# Shaping a minibinder for a fibrinogen-like domain

A tyrosine on a loop, flanked by a proline and a nearby lysine, marks this site on a fibrinogen C-terminal domain-containing protein from the zebra mussel, Dreissena polymorpha. The site also includes an aspartate-rich loop and a short hydrophobic helix.

Target sequence: MNVYCVVDSKNKRWMVIQRRKDGSVDFNRTWANYKAGFGDLSGEFWLGNEHIYQLTKDKPRQLRIDMEMFNGTKRYALYSEFKISSESEKYKLHLAGYTGDAGDCLLTACYGYGHVHSGQSFSTFDRDNDRDSNCCACVFVGGWWFNDCFNAYLNGKYFKEKDSMPYGKGINWFKINEWSTSLKFVQMSMR

Starting 88-residue binder: QLTKVERTTLLLKKIQEKGKEFGLTDFQIEIIKIGVVQYKSENFKEYLKTHGKYTEDENGNIRFIILPSEKGEVIYDAKTEEIYLKPN

This is the structural model for those sequences.
């Protein structure tokens, strides 16, 4: 398996598992596509849930999420423990140990009541495992660890700066851009 | 019996068709899809404080979801699953 790695300012190596930057790749994909991975390692991509599982199953890794708004504002979230469960357990998200300046929208409920992303199963439009009475992936058109439905959603439709975005339909981290705008850049990486 | 995916897909299709019939933009139709799909979520009440309103029946169950549009109020009846426009 080919991977994309970056080295941070402290010479630590990070494996990139997801990137959003220009809308070149369609993220409204099947369970099978999210399992195997899709896109282009030099552009936009999803590494693949099975690969992430195999790489995190024996030892939780750190997860870093870098985010940028169109106005140039940059924020990050860092989780000291990250893994996902097997496919039979629906690639359930496990996180711990938040730090960063983005505000924690995955391990705590950063909008509304008490439903967090950590502990949720992965869902796609063709395999719904969310907490909602309706299909979150069908409305928000992508694969994610939906609850009912999200406080952060990084696999949504890519909107450019001048595009009109219906609230919540894009790439959102509530504490950064709420529901009214989409993020310009996202990179999820693990070590 | 319809699965959750089948039921949601049919509801989204109905909203799309009725929204076009009402003369709504694609942007407005997508907002209505969110409101109608999310109405049972605990986070829905926080969303509605800024984006719409709802009514309850005598038992406290949500009956009508009322969403603004440029053409008037779009009303979803949770009991009948029908969608109406109350014009401006």
């Amino acid at each position: 398996m080919n991977v994309y790695c970056v080295v941070d300012s402290k010479n630590k190596r990070w494996m990139v598992i997801q990137r959003r930057k220009d809308g070149s790749v369609d993220f409204n994909r099947t369970w099978a596509n999210y399992k195997a991975g899709f896109g282009d390692l030099s552009g936009e991509f999803w590494l693949g849930n099975e690969h992430i599982y195999q790489l995190t199953k024996d030892k939780p890794r750190q997860l870093r999420i870098d985010m940028e708004m169109f106005n140039g504002t940059k924020r990050y979230a860092l989780y000291s423990e990250f893994k996902i469960s097997s496919e039979s357990e629906k690639y359930k998200l496990h996180l711990a140990g938040y730090t960063g300046d983005a505000g924690d929208c995955l391990l705590t409920a950063c909008y509304g009541y008490g439903h967090v992303h950590s502990g949720q199963s992965f869902s796609t439009f063709d395999r719904d495992n969310d907490r909602d009475s309706n299909c979150c992936a069908c409305v928000f058109v992508g694969g994610w660890w939906f609850n009912d439905c999200f406080n952060a959603y990084l696999n949504g439709k890519y909107f450019k700066e001048k595009d009109s975005m219906p609230y919540g339909k894009g790439i959102n981290w509530f504490k950064i851009n709420e529901w009214s705008t989409s993020l310009k850049f996202v990179q999820m990486s693990m070590r | 019996q319809l699965t959750k995916v089948e039921r949601t897909t049919l509801l989204l299709k109905k909203i799309q068709e009725k929204g076009k019939e009402f003369g709504l933009t694609d942007f407005q139709i997508e907002i209505i899809k969110i409101g109608v799909v999310q109405y049972k979520s605990e986070n829905f009440k926080e969303y509605l404080k800024t984006h719409g309103k709802y009514t309850e029946d005598e038992n406290g169950n949500i009956r009508f979801i009322i969403l603004p549009s440029e053409k008037g109020e779009v009303i979803y009846d949770a009991k009948t699953e029908e969608i109406y426009l109350k014009p401006n």

All structures and effects described here come from computation, and none is measured in the laboratory. Each mutant is built from, and compared with, the best design so far, called the reference.

## 1. K4S and V37L

Binder K4 forms salt bridges with target D128 and D130, while V37 touches target N134 and V139. What do K4S and V37L do?

Predicted affinity falls. L37 reaches more of the target, but S4 keeps only a hydrogen bond to target D128. The lost charge pairing is the likely cost.

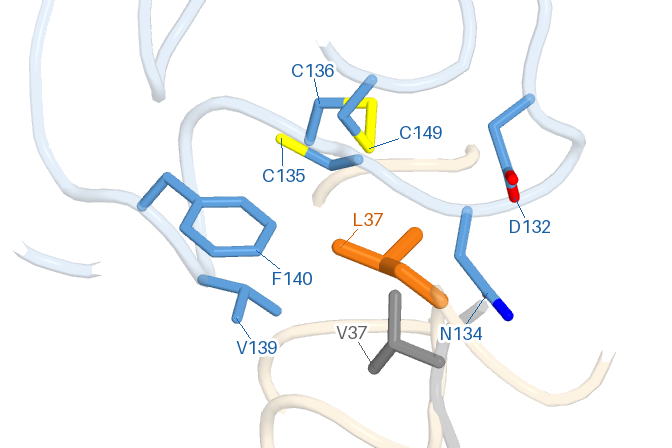
V37L beside target N134, V139 and F140, with the old side chain gray, the new one orange and target residues blue. Each close-up shows one of several predicted models, with close polar atoms joined by dashes; only those that persist from model to model count as bonds in the text.

## 2. L12K and I34Y

Binder L12 rests on target C138 and V139, and I34 on target F140 and K169. How do L12K and I34Y fare?

The predicted loss is large. The binder shifts, K12 leaves target V139, and Y34 hydrogen-bonds to target Y111. Added charge or bulk may suit these nonpolar contacts poorly.

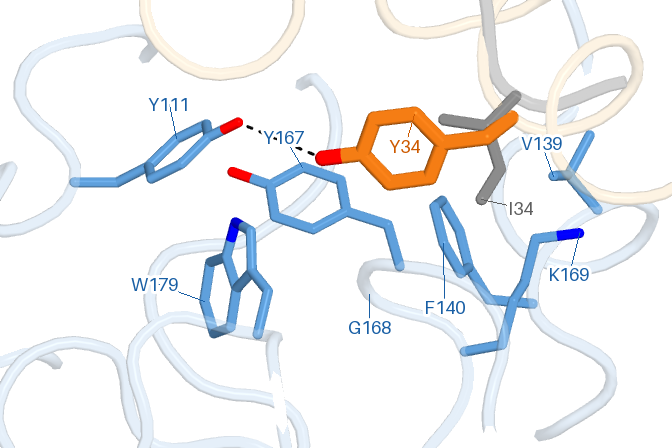
I34Y with target Y111, F140, Y167 and K169.

## 3. V5W and V37L

Binder V5 lies against target D128 and C135. What if V5W accompanies V37L, next to target N134 and V139?

Predicted binding is much weaker. L37 again spreads its contacts, while W5 loses target D128. Tryptophan may be too bulky here, though its effect is not isolated.

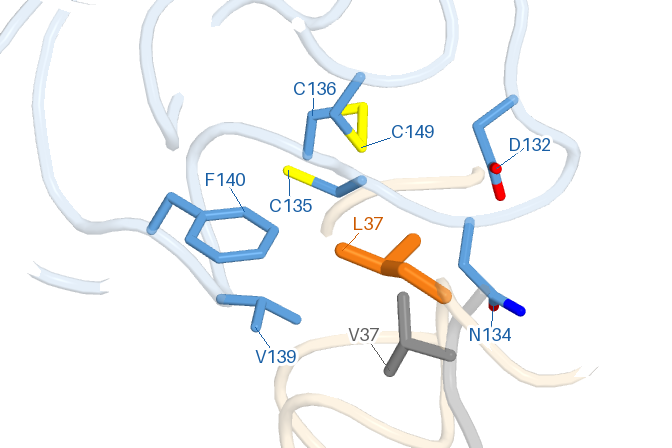
V37L among target D132, N134, V139 and F140.

## 4. I31L and I34L

Binder I31 meets target P166 and Y167, and I34 meets target F140 and K169. Does moving their branch points with I31L and I34L matter?

Predicted affinity is essentially unchanged, and the reference stays. L31 makes no lasting contact, but L34 picks up target Y167, perhaps compensating.

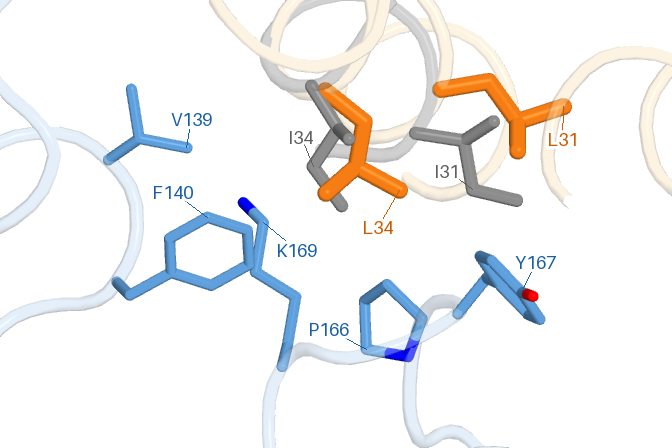
I31L and I34L near target F140, P166 and Y167.

## 5. K4Y and V37I

Binder K4 also hydrogen-bonds to the backbone of target D130 and D132, and V37 touches target N134 and V139. What follows from K4Y and V37I?

Predicted affinity falls sharply. I37 adds target F140, but Y4 merely leans on target S133 and N134, and binder R7 and T8 lose hydrogen bonds. The lysine probably organizes this polar network.

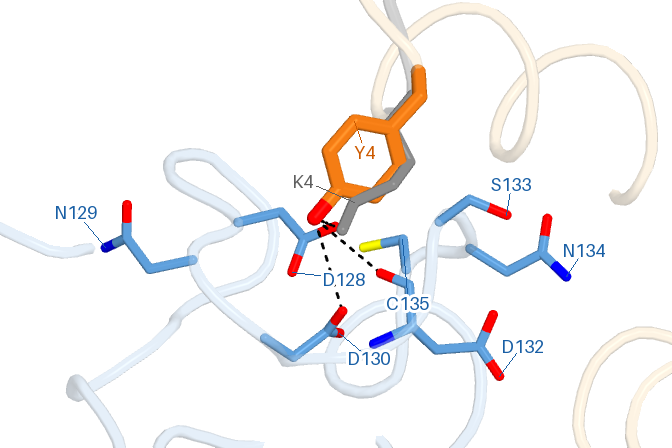
K4Y beside target D128, D130, S133 and N134.

## 6. I34V and V37L

Binder I34 contacts target F140 and K169, and V37 contacts target N134 and V139. What about shrinking one and enlarging the other, with I34V and V37L?

This is a predicted gain, and both replacements enter the reference. V34 adds target Y167, while L37 keeps valine's neighbors without its backbone hydrogen bond. Since V37L also appears in losing mutants, a better fit at position 34 is plausible but unproven.

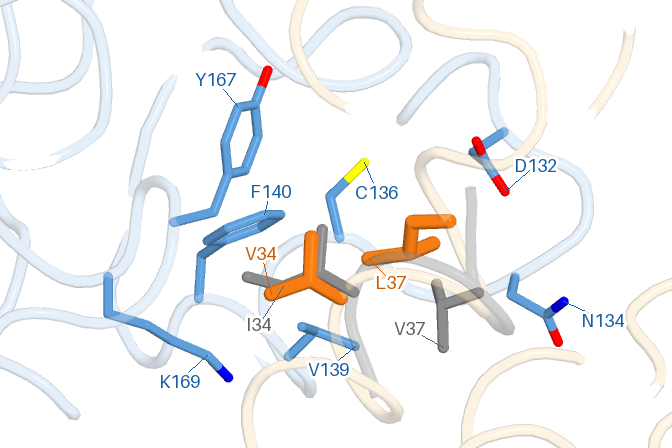
I34V and V37L with target N134, V139, F140 and Y167.

## 7. K4Y and Y47F

Binder K4 pairs with the target's aspartates, and Y47 lies against target Y167 and W179. How do K4Y and Y47F compare?

They are expected to hurt badly, and no reliable bound arrangement emerges. Losing the lysine's charge is again a suspect, but the missing hydroxyl at 47 could contribute.

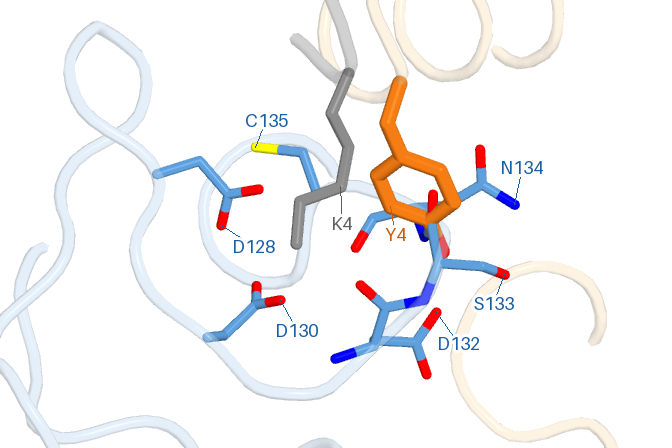
K4Y, overlaid on the earlier design's pose, near target D128 and D130.

## 8. V5K and Q38K

Binder V5 touches target D128 and C135, and Q38 touches target F140. What does the positive charge of V5K and Q38K bring?

It brings a large predicted loss. K38 forms a salt bridge with target D132, while K5 trades its neighbors for target F125. The cost of partly burying lysines may outweigh the new pairing.

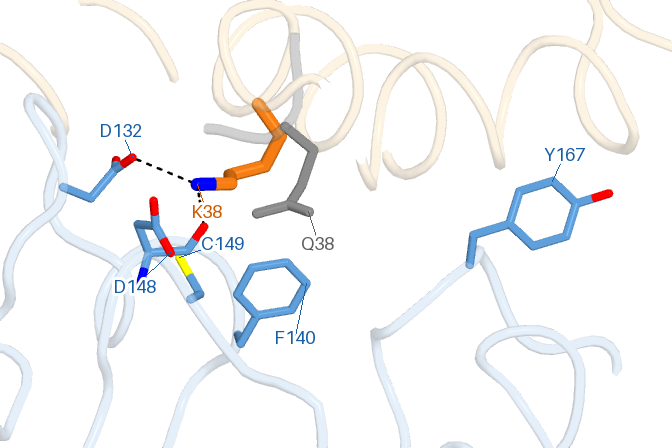
Q38K with target D132, F140, D148 and C149.

## 9. E21K and L37V

Binder E21 has no persistent target contact, and L37 sits against target N134 and V139. What happens with E21K and the reversion L37V?

Predicted affinity rises greatly, making this the reference. V37 now also reaches target D132, F140 and C149, and the backbone of binder V36 hydrogen-bonds to target N134. Valine may fit better alongside V34. K21 still makes no lasting contact, though its charge could favor the acidic site from a distance.

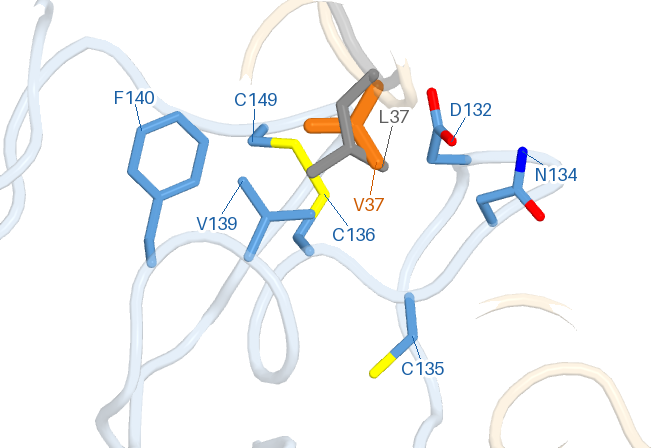
L37V among target D132, N134, V139, F140 and C149.

## 10. E30Y and E46D

Binder E30 touches target P166 and forms a salt bridge with target K169, while E46 meets target W179. What do E30Y and E46D change?

Predicted binding becomes far weaker. Y30 hydrogen-bonds to the backbone of target Y167, and D46 to target Y111. These apparently cannot repay the lost salt bridge and reduced packing by binder F27.

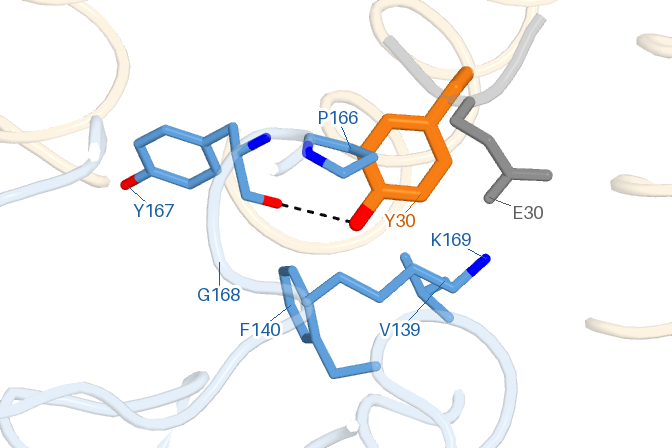
E30Y beside target P166, Y167 and K169.

## 11. N43D and F44G

Binder N43 nestles among target Y111, Y167 and W179, and F44 also touches target Y167. Where do N43D and F44G lead?

Predicted affinity drops steeply, and the binder cannot be placed with confidence. Glycine removes an aromatic contact and may loosen the third helix, while aspartate puts charge among rings.

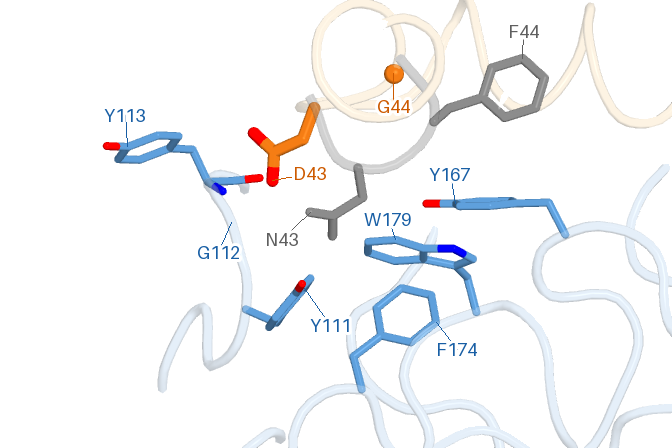
N43D and F44G, overlaid on the earlier pose, near target Y111, Y167 and W179.

## 12. K4S and F27I

Binder K4 engages the target's acidic loop, and F27 covers target S164, M165 and P166. How does a mutant with K4S and F27I do?

It suffers a large predicted loss. S4 hydrogen-bonds to target D128 without salt bridges, and I27 loses target M165. Both shorter side chains probably lack the necessary reach.

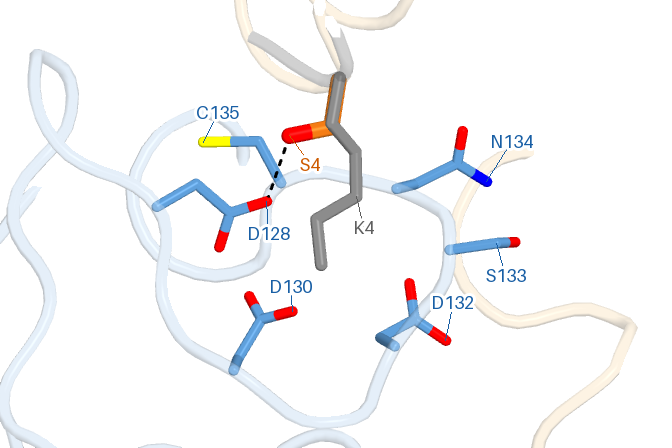
K4S with target D128, D130 and D132.

## 13. E30W and F44L

Binder E30 pairs with target K169, and F44 rests on target Y167. What is the effect of E30W and F44L?

Much weaker binding is predicted, with no dependable model of the complex. Tryptophan cannot form the salt bridge, which may be part of the reason.

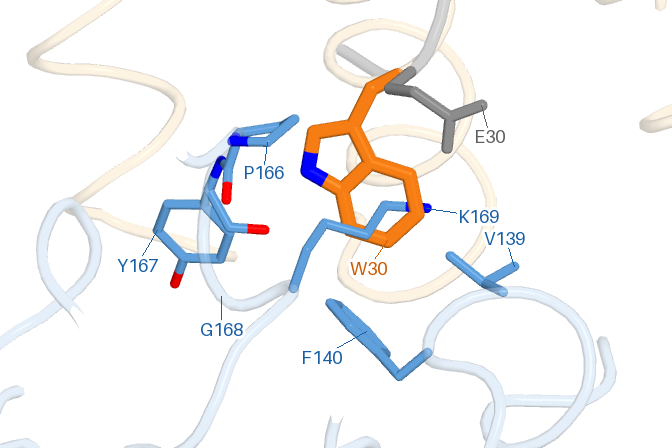
E30W, overlaid on the earlier pose, near target P166 and K169.

## 14. F44Q and Y47W

Binder F44 and Y47 both touch target Y167; Y47 also hydrogen-bonds to its backbone and meets target W179. What comes of F44Q and Y47W?

The pair is expected to hurt considerably. W47 adds target Y111, F174 and E178 but loses the backbone bond, and Q44 moves to target W179. Contacts from binder V34 and V36 also disappear, suggesting a disturbed second helix.

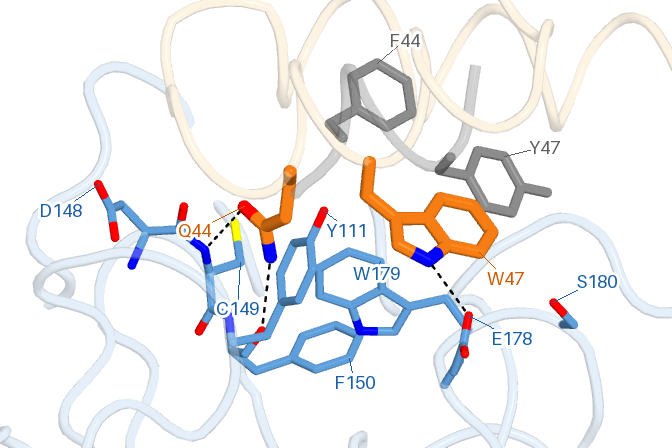
F44Q and Y47W near target Y111, E178 and W179, with the old binder overlaid on the new pose.

## 15. E30F and K33E

Binder E30 pairs with target K169, while K33 only grazes target V139 and K169. What if E30F and K33E relocate the acid?

Predicted affinity falls a long way. E33 takes over the salt bridge, but F30 loses target P166. The acid's position seems to matter, beyond its charge.

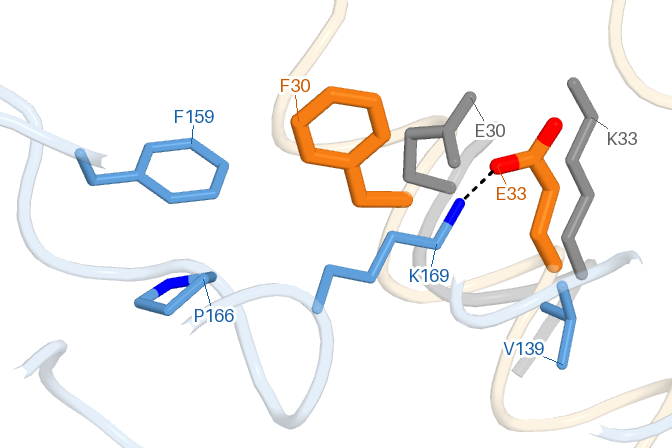
E30F and K33E with target V139, P166 and K169.

## 16. E30P and S41E

Binder E30 meets target P166 and K169 from a helix, and loop residue S41 brushes target Y167. How do E30P and S41E perform?

The predicted loss is severe, and the binder's placement is uncertain. Proline removes the charge and may distort the helix, while E41 could be repelled by target D148.

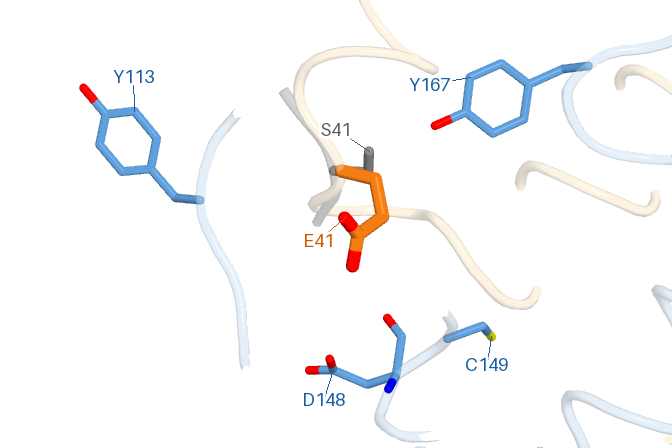
S41E, overlaid on the earlier pose, near target D148 and Y167.

## 17. Q38I and F44M

Binder Q38 touches target F140 and Y167 and hydrogen-bonds to the backbone of target D148; F44 touches target Y167. What results from Q38I and F44M?

Predicted binding weakens greatly. I38 retains only target F140, and M44 moves to target F140, C149, F150 and W179. This new packing apparently cannot replace what is lost.

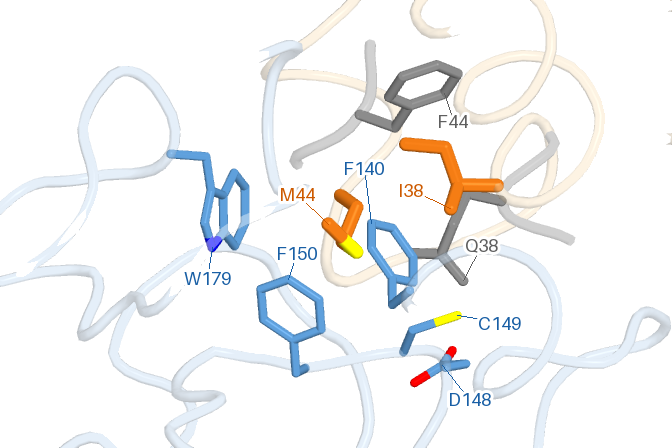
Q38I and F44M near target F140, D148 and W179, with the old binder overlaid on the new pose.

## 18. L12Y and F44Y

Binder L12 contacts target C138 and V139, and F44 contacts target Y167. What do L12Y and F44Y offer?

The result is a large predicted loss. Y12 gives up target C138, while Y44 keeps target Y167 and adds a hydrogen bond through its own backbone. These modest changes do not explain the size of the drop.

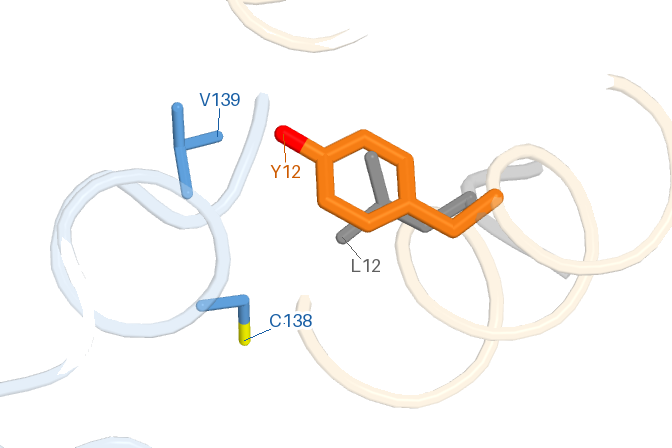
L12Y beside target C138 and V139.

## What the target wants

The best design is mutant 9, which differs from the start by E21K and I34V and is predicted to bind far more strongly.

Final sequence: QLTKVERTTLLLKKIQEKGKKFGLTDFQIEIIKVGVVQYKSENFKEYLKTHGKYTEDENGNIRFIILPSEKGEVIYDAKTEEIYLKPN

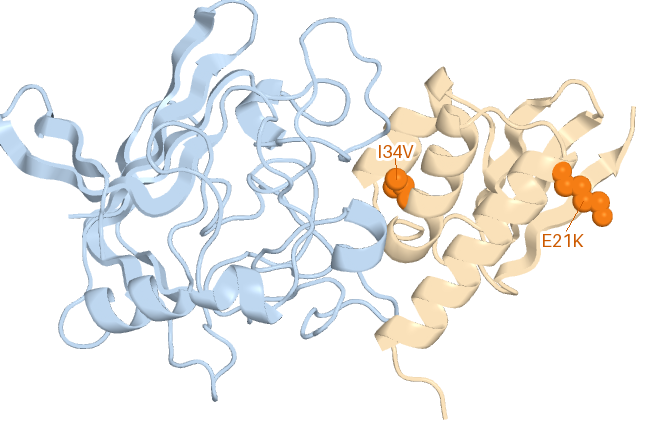
The final complex, with the target pale blue, the binder pale orange and side chains that differ from the start as orange spheres.

Because replacements come in pairs, preferences at single positions are inferences. On the binder's first helix, the predictions favor lysine at 4 against target D128 and D130, hydrogen bonds from R7 and T8 to target N134, and leucine at 12.

On the second helix, they favor phenylalanine at 27, glutamate at 30 facing target K169, compact valines at 34 and 37 around target F140, and glutamine at 38 reaching the backbone of target D148. On the third, they favor neutral N43 and aromatic F44 and Y47 around target Y167.

The predictions argue against removing the charges at binder positions 4 and 30, putting bulky or charged side chains at 5 and 12, and placing glycine or proline in contacting helices. Extra contacts alone are a poor guide to a predicted gain.